# Interface mutations in a nanobody against an *Enterococcus avium* PRD domain-containing protein

The target was a PRD domain-containing protein from *Enterococcus avium*.

Target sequence: MEKHFQLVFPDSEEALIAMHFVNAQLDSPFMNDALVVTDISNQILDIVSKESGVLLDAEELTYSINRFLSHLKFFILKYLHNEKANQSEDSTMFRYLEKHFPETKRIVDIIDNYLKTNQAWEITNEDKMYLTIHINKLIGE

Starting nanobody, numbered sequentially along the chain: QVQLQESGGGLVQAGGSLRLSCAVSGIDVSLAIMYWYRQAPGKQRELVAIILVGGRTLYADSAKGRFTISRDNTKNTVYLQMDNLKPEDTAVYYCNARRGPDHYWGQGTQVTVSS

Backbone model:
């Protein structure tokens, strides 16, 4: 089990920053998407806060919240630009996360429904896995 | 084929109002993010307002409290109600539809606000 997941959690703010830099160089005509990205990010953060009970006004969480928002912005930019990552057909890690993090799964399902109903976005199991990892870092499940 | 046609522009006195329309064909406005942009002479095109697929509206700071974006799904048309117009609002106004990576633009409608 653990060997399958040794490299499962790519977590580098540097990697996220590098992806944003590459995207900015390739897609400068869409620099005015900031309002859309911020609005959807805040709606998702509000869902996480409401459903997890994590208080967003706790000062010790400011860094963790900002990191989470950075990951959300990357995720949202992907869908606004229709730049889906190569999707793995192997669902083993997704099923593992679902089994071991049931509260986070519940929250991700609510986010999934929000994105379907409010943006007409159909997110993949790989996207749900990405959200699960980053929400767990914020709420500590 | 997707087409957007803006209308409703014209000359108006400062403090006045105009309502712009964007008639859309070839794409369902209820399934697109719809934008209004404007471009004044010698300036870069700037965002004015957005209506999201779910109907939420967002505004640039220059438009907040004066402009209202709306959508009529039965007419497949997007509107920009502009109130308390200022000479600074003088520009060509453009409608834009976005679905995924694709963007569709109208030809624009001139708004001129005299002092």
């Amino acid at each position: 089990m653990e060997k399958h997941f040794q490299l499962v959690f790519p977590d580098s703010e540097e990697a996220l920053i590098a992806m944003h830099f590459v995207n900015a160089q390739l897609d400068s005509p869409f620099m005015n998407d900031a309002l859309v990205v911020t609005d959807i990010s805040n709606q998702i953060l509000d869902i996480v806060s409401k459903e997890s009970g994590v208080l967003l006004d706790a000062e010790e969480l400011t860094y963790s919240i900002n990191r989470f928002l950075s990951h959300l912005k990357f995720f949202i930019l992907k869908y606004l630009h229709n730049e889906k990552a190569n999707q793995s057909e192997d669902s083993t890690m997704f099923r593992y996360l679902e089994k071991h993090f049931p509260e986070t799964k519940r929250i991700v399902d609510i986010i999934d429904n929000y994105l379907k109903t409010n943006q007409a976005w159909e997110i993949t199991n790989e996207d749900k896995m990405y959200l699960t990892i980053h929400i767990n870092k914020l709420i500590g499940e | 084929q997707v087409q957007l046609q803006e209308s409703g522009g014209g000359l108006v006195q400062a403090g006045g109002s105009l309502r712009l329309s964007c008639a859309v064909s070839g794409i369902d406005v209820s399934l697109a993010i719809m934008y209004w942009y404007r471009q004044a002479p010698g300036k870069q095109r700037e965002l004015v307002a957005i209506i999201l697929v779910g109907g939420r509206t967002l505004y640039a700071d220059s438009a907040k409290g004066r402009f209202t974006i709306s959508r009529d799904n039965t007419k497949n048309t997007v509107y920009l109600q502009m109130d308390n117009l200022k000479p600074e609002d003088t520009a060509v106004y453009y409608c834009n539809a976005r679905r995924g990576p694709d963007h569709y633009w109208g030809q624009g409608t001139q708004v001129t606000v005299s002092s």

All structures and effects described here were predicted computationally, and none was tested by experiment.

## CDR2 and the target helix around Val36

The first design carried V53I in CDR2 and was predicted to weaken binding. Val53 had rested against target Gln119, whereas the mutant could not be placed reliably, perhaps because there was little room for an extra methyl group. The starting nanobody remained the parent, the best design so far and the basis for the next.

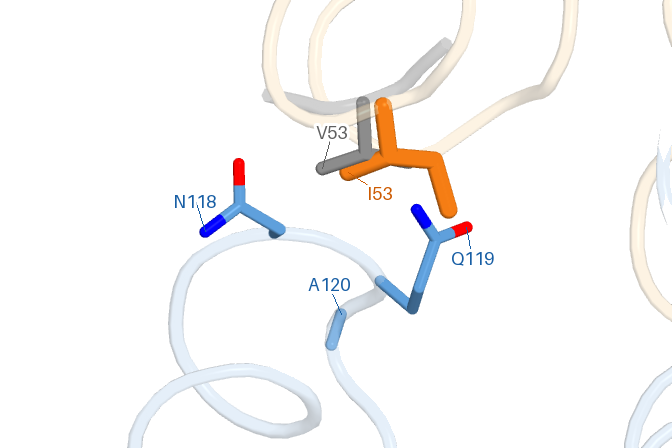
V53I beside target Asn118, Gln119 and Ala120, with the old side chain in gray, the new one in orange and target residues in blue. Dashes in these pictures mark polar contacts in a single prediction; the description keeps to bonds found in a majority of the models.

With R56Q, also in CDR2, predicted affinity was lower. Arg56 had formed a salt bridge with target Asp39 and leaned on target Gln43. The mutant gave no dependable complex, but neutral glutamine cannot form that bridge, suggesting that the charge mattered.

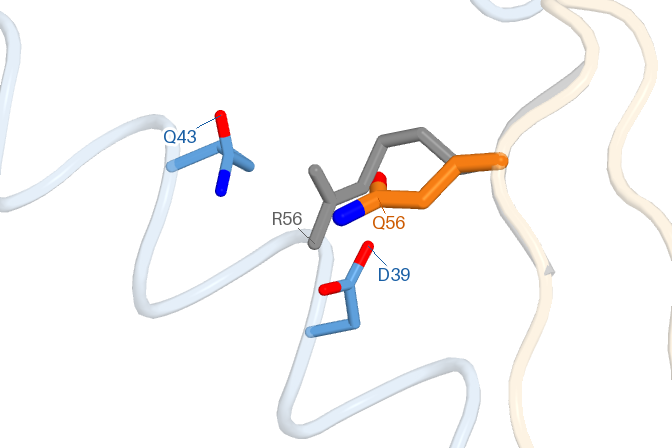
R56Q superimposed on the parent's pose, near target Asp39 and Gln43.

Combining I33R in CDR1 with L58I in CDR2 was predicted to strengthen binding. Ile33 had only grazed target Leu80; Arg33 packed against it and paired with target Asp33. Ile58 retained leucine's contacts with target Leu35 and Asp39 and added Val36, while binder Arg98 lost its hold on target Leu80. Either the new charge pair or the broader hydrophobic contact could explain the gain, and both mutations were carried forward.

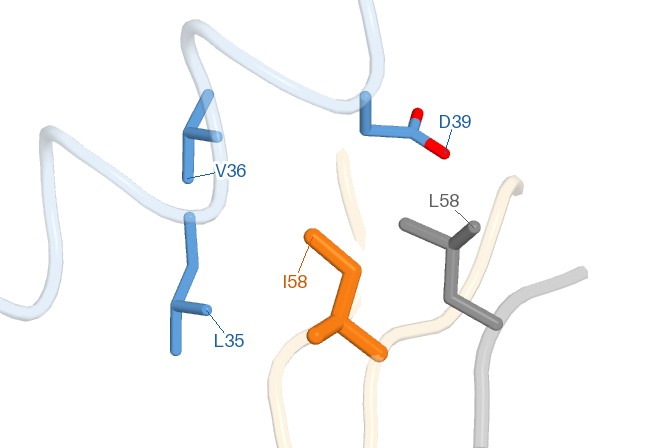
L58I with target Leu35, Val36 and Asp39.

I50Y in CDR2 lowered predicted affinity sharply and was discarded. Ile50 had made a hydrophobic contact with target Val36, and no convincing binding mode emerged with tyrosine. Its ring was probably too bulky for this space.

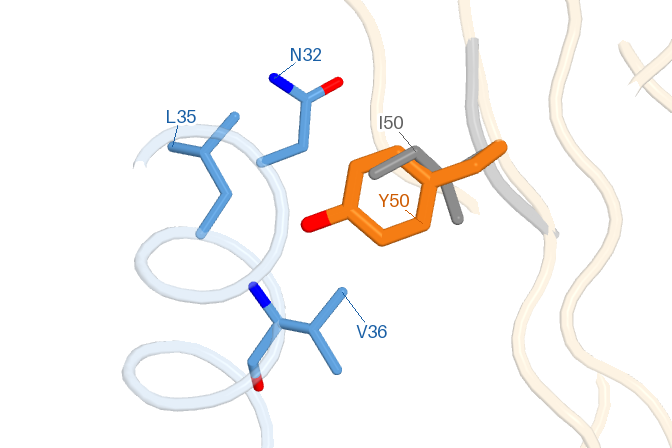
I50Y overlaid on the parent's pose, with target Asn32, Leu35 and Val36.

## CDR3, CDR1 and the target loops

The CDR3 mutation H103S was predicted to strengthen binding greatly, and this design became the parent. His103 had only brushed target Pro29, whereas serine settled against it. A smaller side chain may have let CDR3 approach more easily, although this contact alone hardly explained so large a gain.

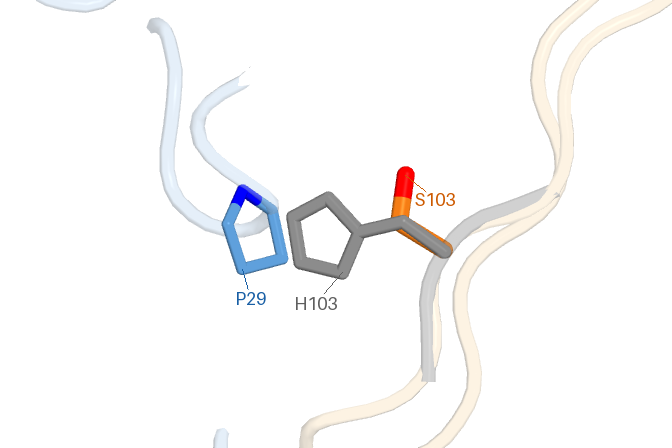
H103S beside target Pro29, with the earlier binder superimposed on the new pose.

For V29F in CDR1 together with G100S in CDR3, predicted affinity was higher, and both were retained. Neither residue at binder position 29 engaged the target consistently. Gly100 had skimmed the target's Leu80 to Asn82 segment; Ser100 hydrogen-bonded to the Leu80 backbone, packed against His81 and Glu83, and used its own backbone to hydrogen-bond with Glu83. Binder Arg33 also gained a salt bridge to Glu83, and binder Arg99 reached both Glu83 and the backbone of target Gln119. These contacts pointed to serine as the likelier contributor, but its effect was not isolated.

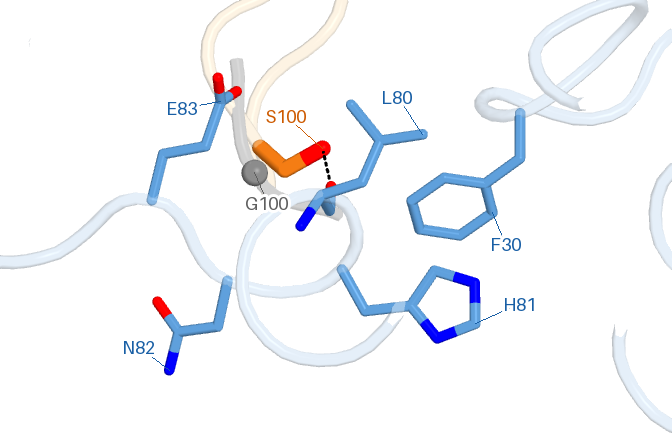
G100S among target Phe30, Leu80, His81, Asn82 and Glu83.

The CDR1 pair R33Q and Y35W gave a much lower predicted affinity. In the parent, Arg33 bridged target Asp33 and Glu83, and Tyr35 hydrogen-bonded to the same aspartate. The mutant had no reliable placement. Losing the charge, exchanging a phenol for a larger indole, or both may have spoiled the match to this acidic patch.

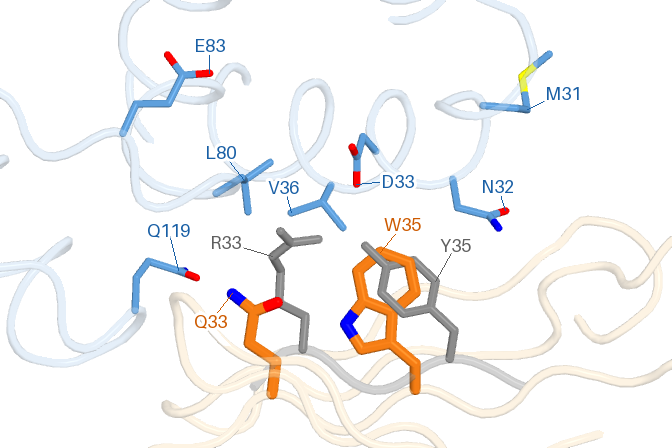
R33Q and Y35W with target residues including Asp33, Leu80 and Glu83.

## CDR2 and CDR3 across Val36, Gln119 and Glu83

Introducing I50A and L52D into CDR2 was predicted to weaken binding severely. Ile50 and Leu52 had both lain against target Val36, and without them the binding mode was uncertain. Alanine would cover less of that hydrophobic surface, while aspartate would bring a negative charge beside it and near target Asp39.

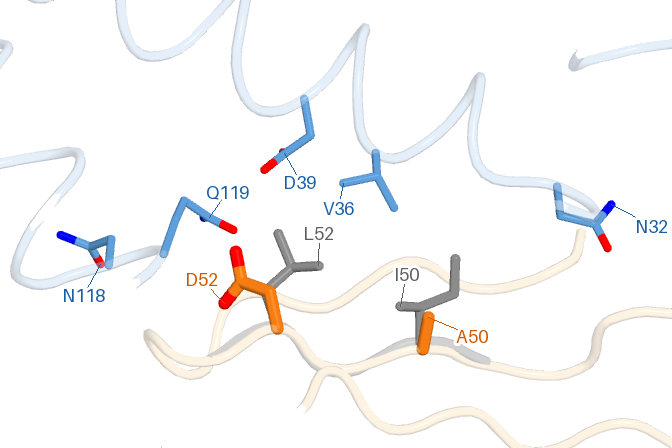
I50A and L52D overlaid on the parent's pose, near target Asn32, Val36, Asp39 and Gln119.

A design with V53I and S100P had lower predicted affinity than the parent. Val53 had packed against target Asn118 and Gln119, which Ile53 scarcely reached. Pro100 touched target Phe30, Leu80 and His81 and made a backbone hydrogen bond to Asn82, but serine's bonds to Leu80 and Glu83 were gone, consistent with proline lacking both a hydroxyl and an amide hydrogen. Binder Arg33 and Arg99 also lost contacts with Glu83. The two mutations' effects could not be separated.

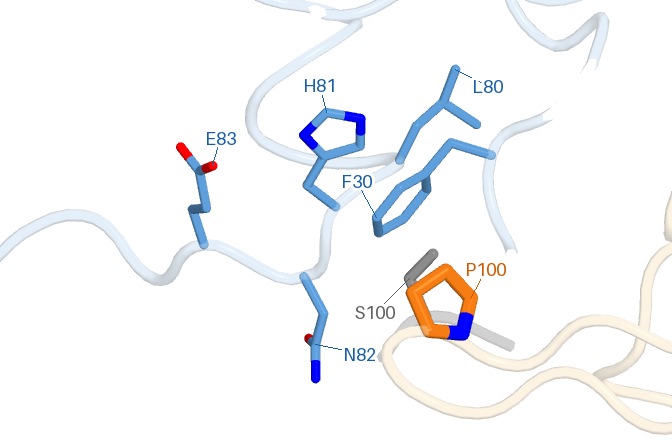
S100P beside target Phe30 and the segment from Leu80 to Glu83.

R99L and S103T, both in CDR3, reduced predicted affinity substantially. In this model of the parent, Arg99 formed a salt bridge with target Glu83 and hydrogen bonds to the backbones of Glu83, Gln119 and Ala120. Leu99 made no lasting contact. Thr103 met target Pro29, which Ser103 no longer held steadily, but binder Arg98 lost Pro29 and binder Arg33 lost its bridge to Glu83. Removal of the polar network at position 99 seemed the more plausible cause.

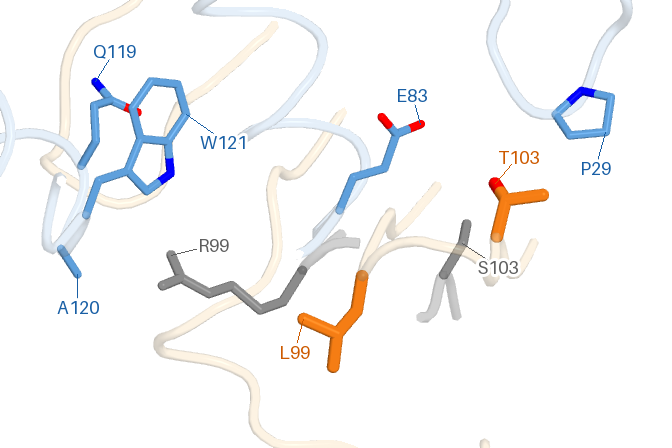
R99L and S103T with target Pro29, Glu83, Gln119, Ala120 and Trp121.

I58L and S100G, which restored two starting residues, were predicted to weaken binding. Leu58 touched the same target residues as Ile58, whereas Gly100 lost serine's hydrogen bonds and lay only loosely along target Leu80 to Glu83. Binder Arg33 gained a bond to the Leu80 backbone but lost Glu83, and binder Arg99 lost its bonds to target Gln119 and Ala120. A more flexible CDR3 may have supported this network less well.

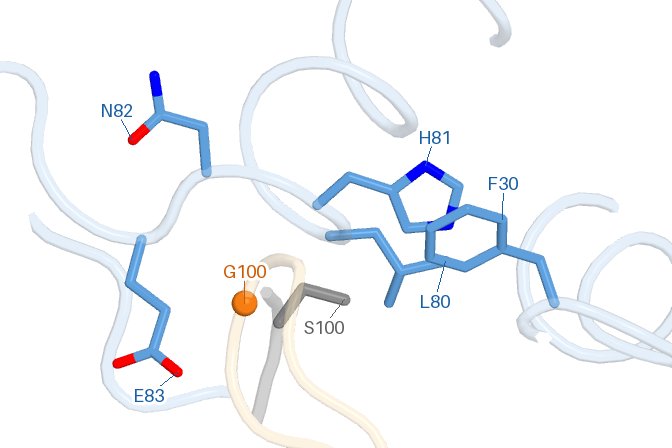
S100G with target Phe30, Leu80, His81, Asn82 and Glu83.

When V53A was paired with S103G, predicted affinity fell steeply, and no trustworthy complex was obtained. Alanine would shorten the side chain that had met target Asn118 and Gln119. Ser103 had no stable contact to lose, so any effect of glycine may have come through loop flexibility.

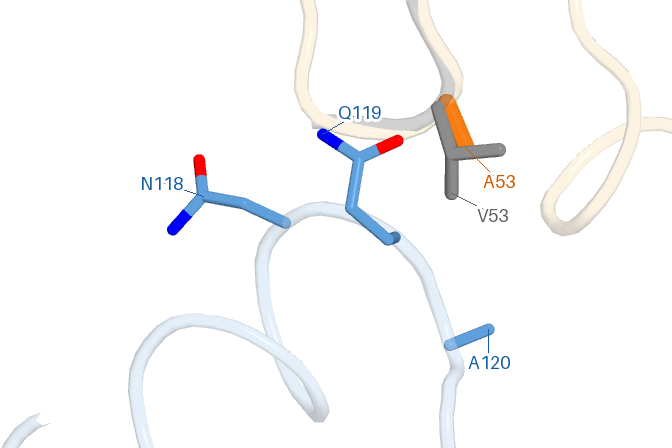
V53A superimposed on the parent's pose, beside target Asn118, Gln119 and Ala120.

V53I alone, now on the current parent, was predicted to weaken binding greatly. Ile53 kept valine's contact with target Gln119 but not with Asn118. Binder Arg98 and Trp105 picked up target Met31, while binder Arg33 and Arg99 lost target Glu83, and Arg99 also lost Gln119. One added methyl group thus appeared to shift the wider interface, and could account for the decline seen earlier alongside S100P.

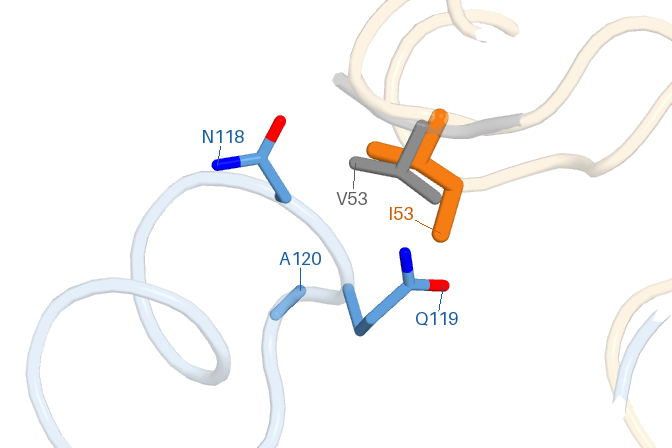
V53I next to target Asn118, Gln119 and Ala120.

The design bearing L52Y and R99Y had far lower predicted affinity and no well-defined orientation on the target. Leu52 had fitted against target Val36, where an aromatic ring may have been too large. Tyrosine at binder position 99 could not reproduce arginine's salt bridge with target Glu83, so either mutation might have been responsible.

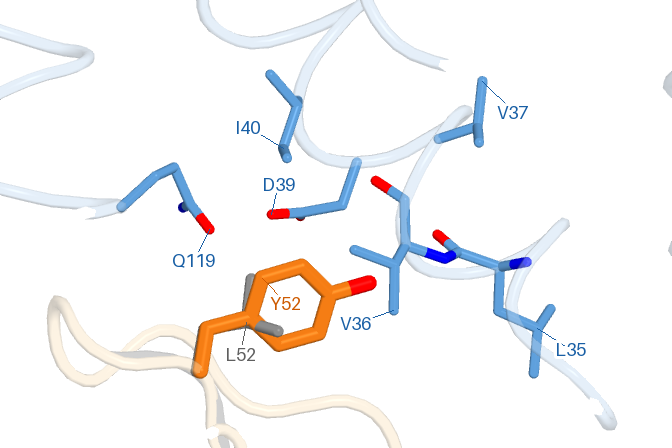
L52Y overlaid on the parent's pose, with target residues including Val36, Asp39, Ile40 and Gln119.

I58V with S103D produced a large drop in predicted affinity. Ile58 had spanned target Leu35, Val36 and Asp39, a surface that the shorter valine might cover poorly. Asp103 added a charge where serine had made no persistent contact. With no reliable model of the complex, the cause remained unresolved.

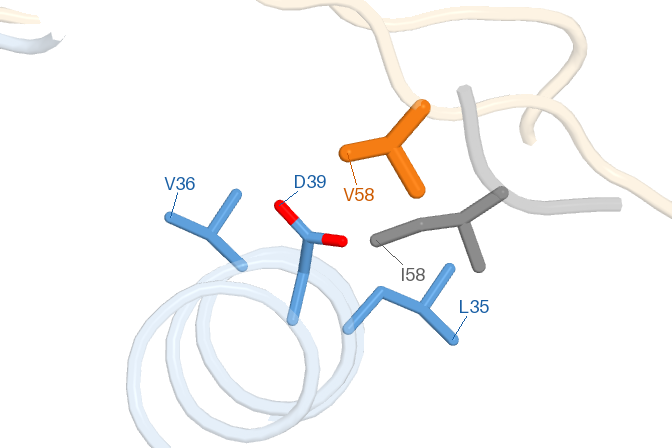
I58V beside target Leu35, Val36 and Asp39.

Together, V53I and S100G were predicted to weaken binding. Contact between binder position 53 and target Asn118 and Gln119 became marginal, serine's hydrogen bonds disappeared, and binder Arg33 and Arg99 again lost contacts with target Glu83. The decline was smaller than with V53I alone, a difference the contacts did not explain.

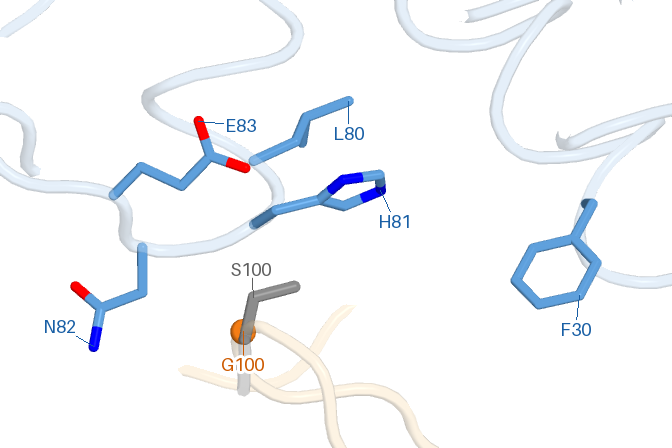
S100G near target Phe30 and residues Leu80 to Glu83.

The single mutation R99D made predicted affinity much lower, and the nanobody could not be positioned with confidence. Arginine had paired with target Glu83 and donated hydrogen bonds to the target backbone. An aspartate side chain could do neither and would probably be repelled by Glu83.

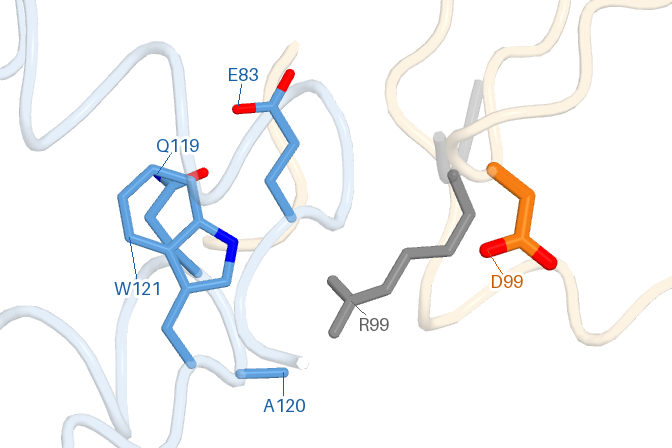
R99D with target Glu83, Gln119, Ala120 and Trp121.

## The interface as a whole

The best design carried V29F, I33R, L58I, G100S and H103S. Its interface was modelled with confidence, and its predicted affinity was far higher than that of the starting nanobody.

Final sequence: QVQLQESGGGLVQAGGSLRLSCAVSGIDFSLARMYWYRQAPGKQRELVAIILVGGRTIYADSAKGRFTISRDNTKNTVYLQMDNLKPEDTAVYYCNARRSPDSYWGQGTQVTVSS

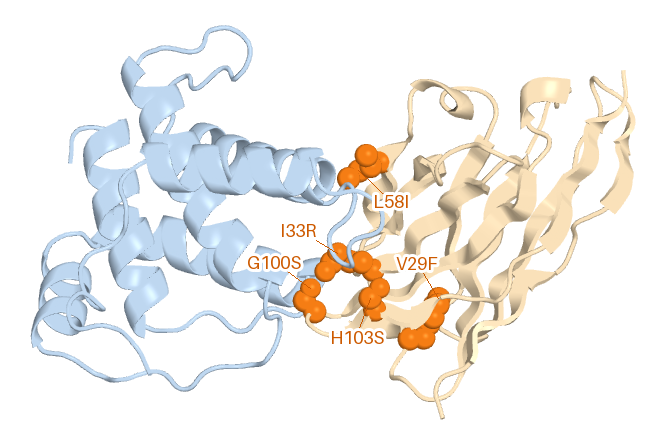
The final complex, with the target in pale blue, the binder in pale orange and side chains that differ from the start as orange spheres.

The predictions favored a binder with an aliphatic patch flanked by positive charge. Binder Ile50, Leu52 and Ile58 covered target Val36, while framework Tyr37 and Leu47 met target Asn32. Binder arginines matched the target's acidic residues: Arg56 with Asp39, Arg98 with Asp33, Arg99 with Glu83, and Arg33 with both Asp33 and Glu83. Binder Tyr35 added a hydrogen bond to Asp33.

At the edges, the models preferred valine at binder position 53, next to the backbone bond between Gly54 and target Asn118, and serine over histidine at 103. Ser100 supplied hydrogen bonds to target Leu80 and Glu83, although it was never varied alone. The predictions argued against tyrosine at 50, isoleucine at 53, and removing the charge at 56 or reversing it at 99. Less directly, paired mutations also disfavored acidic or aromatic residues at 52, shorter side chains at 50, 53 and 58, and replacing Arg33 and Tyr35.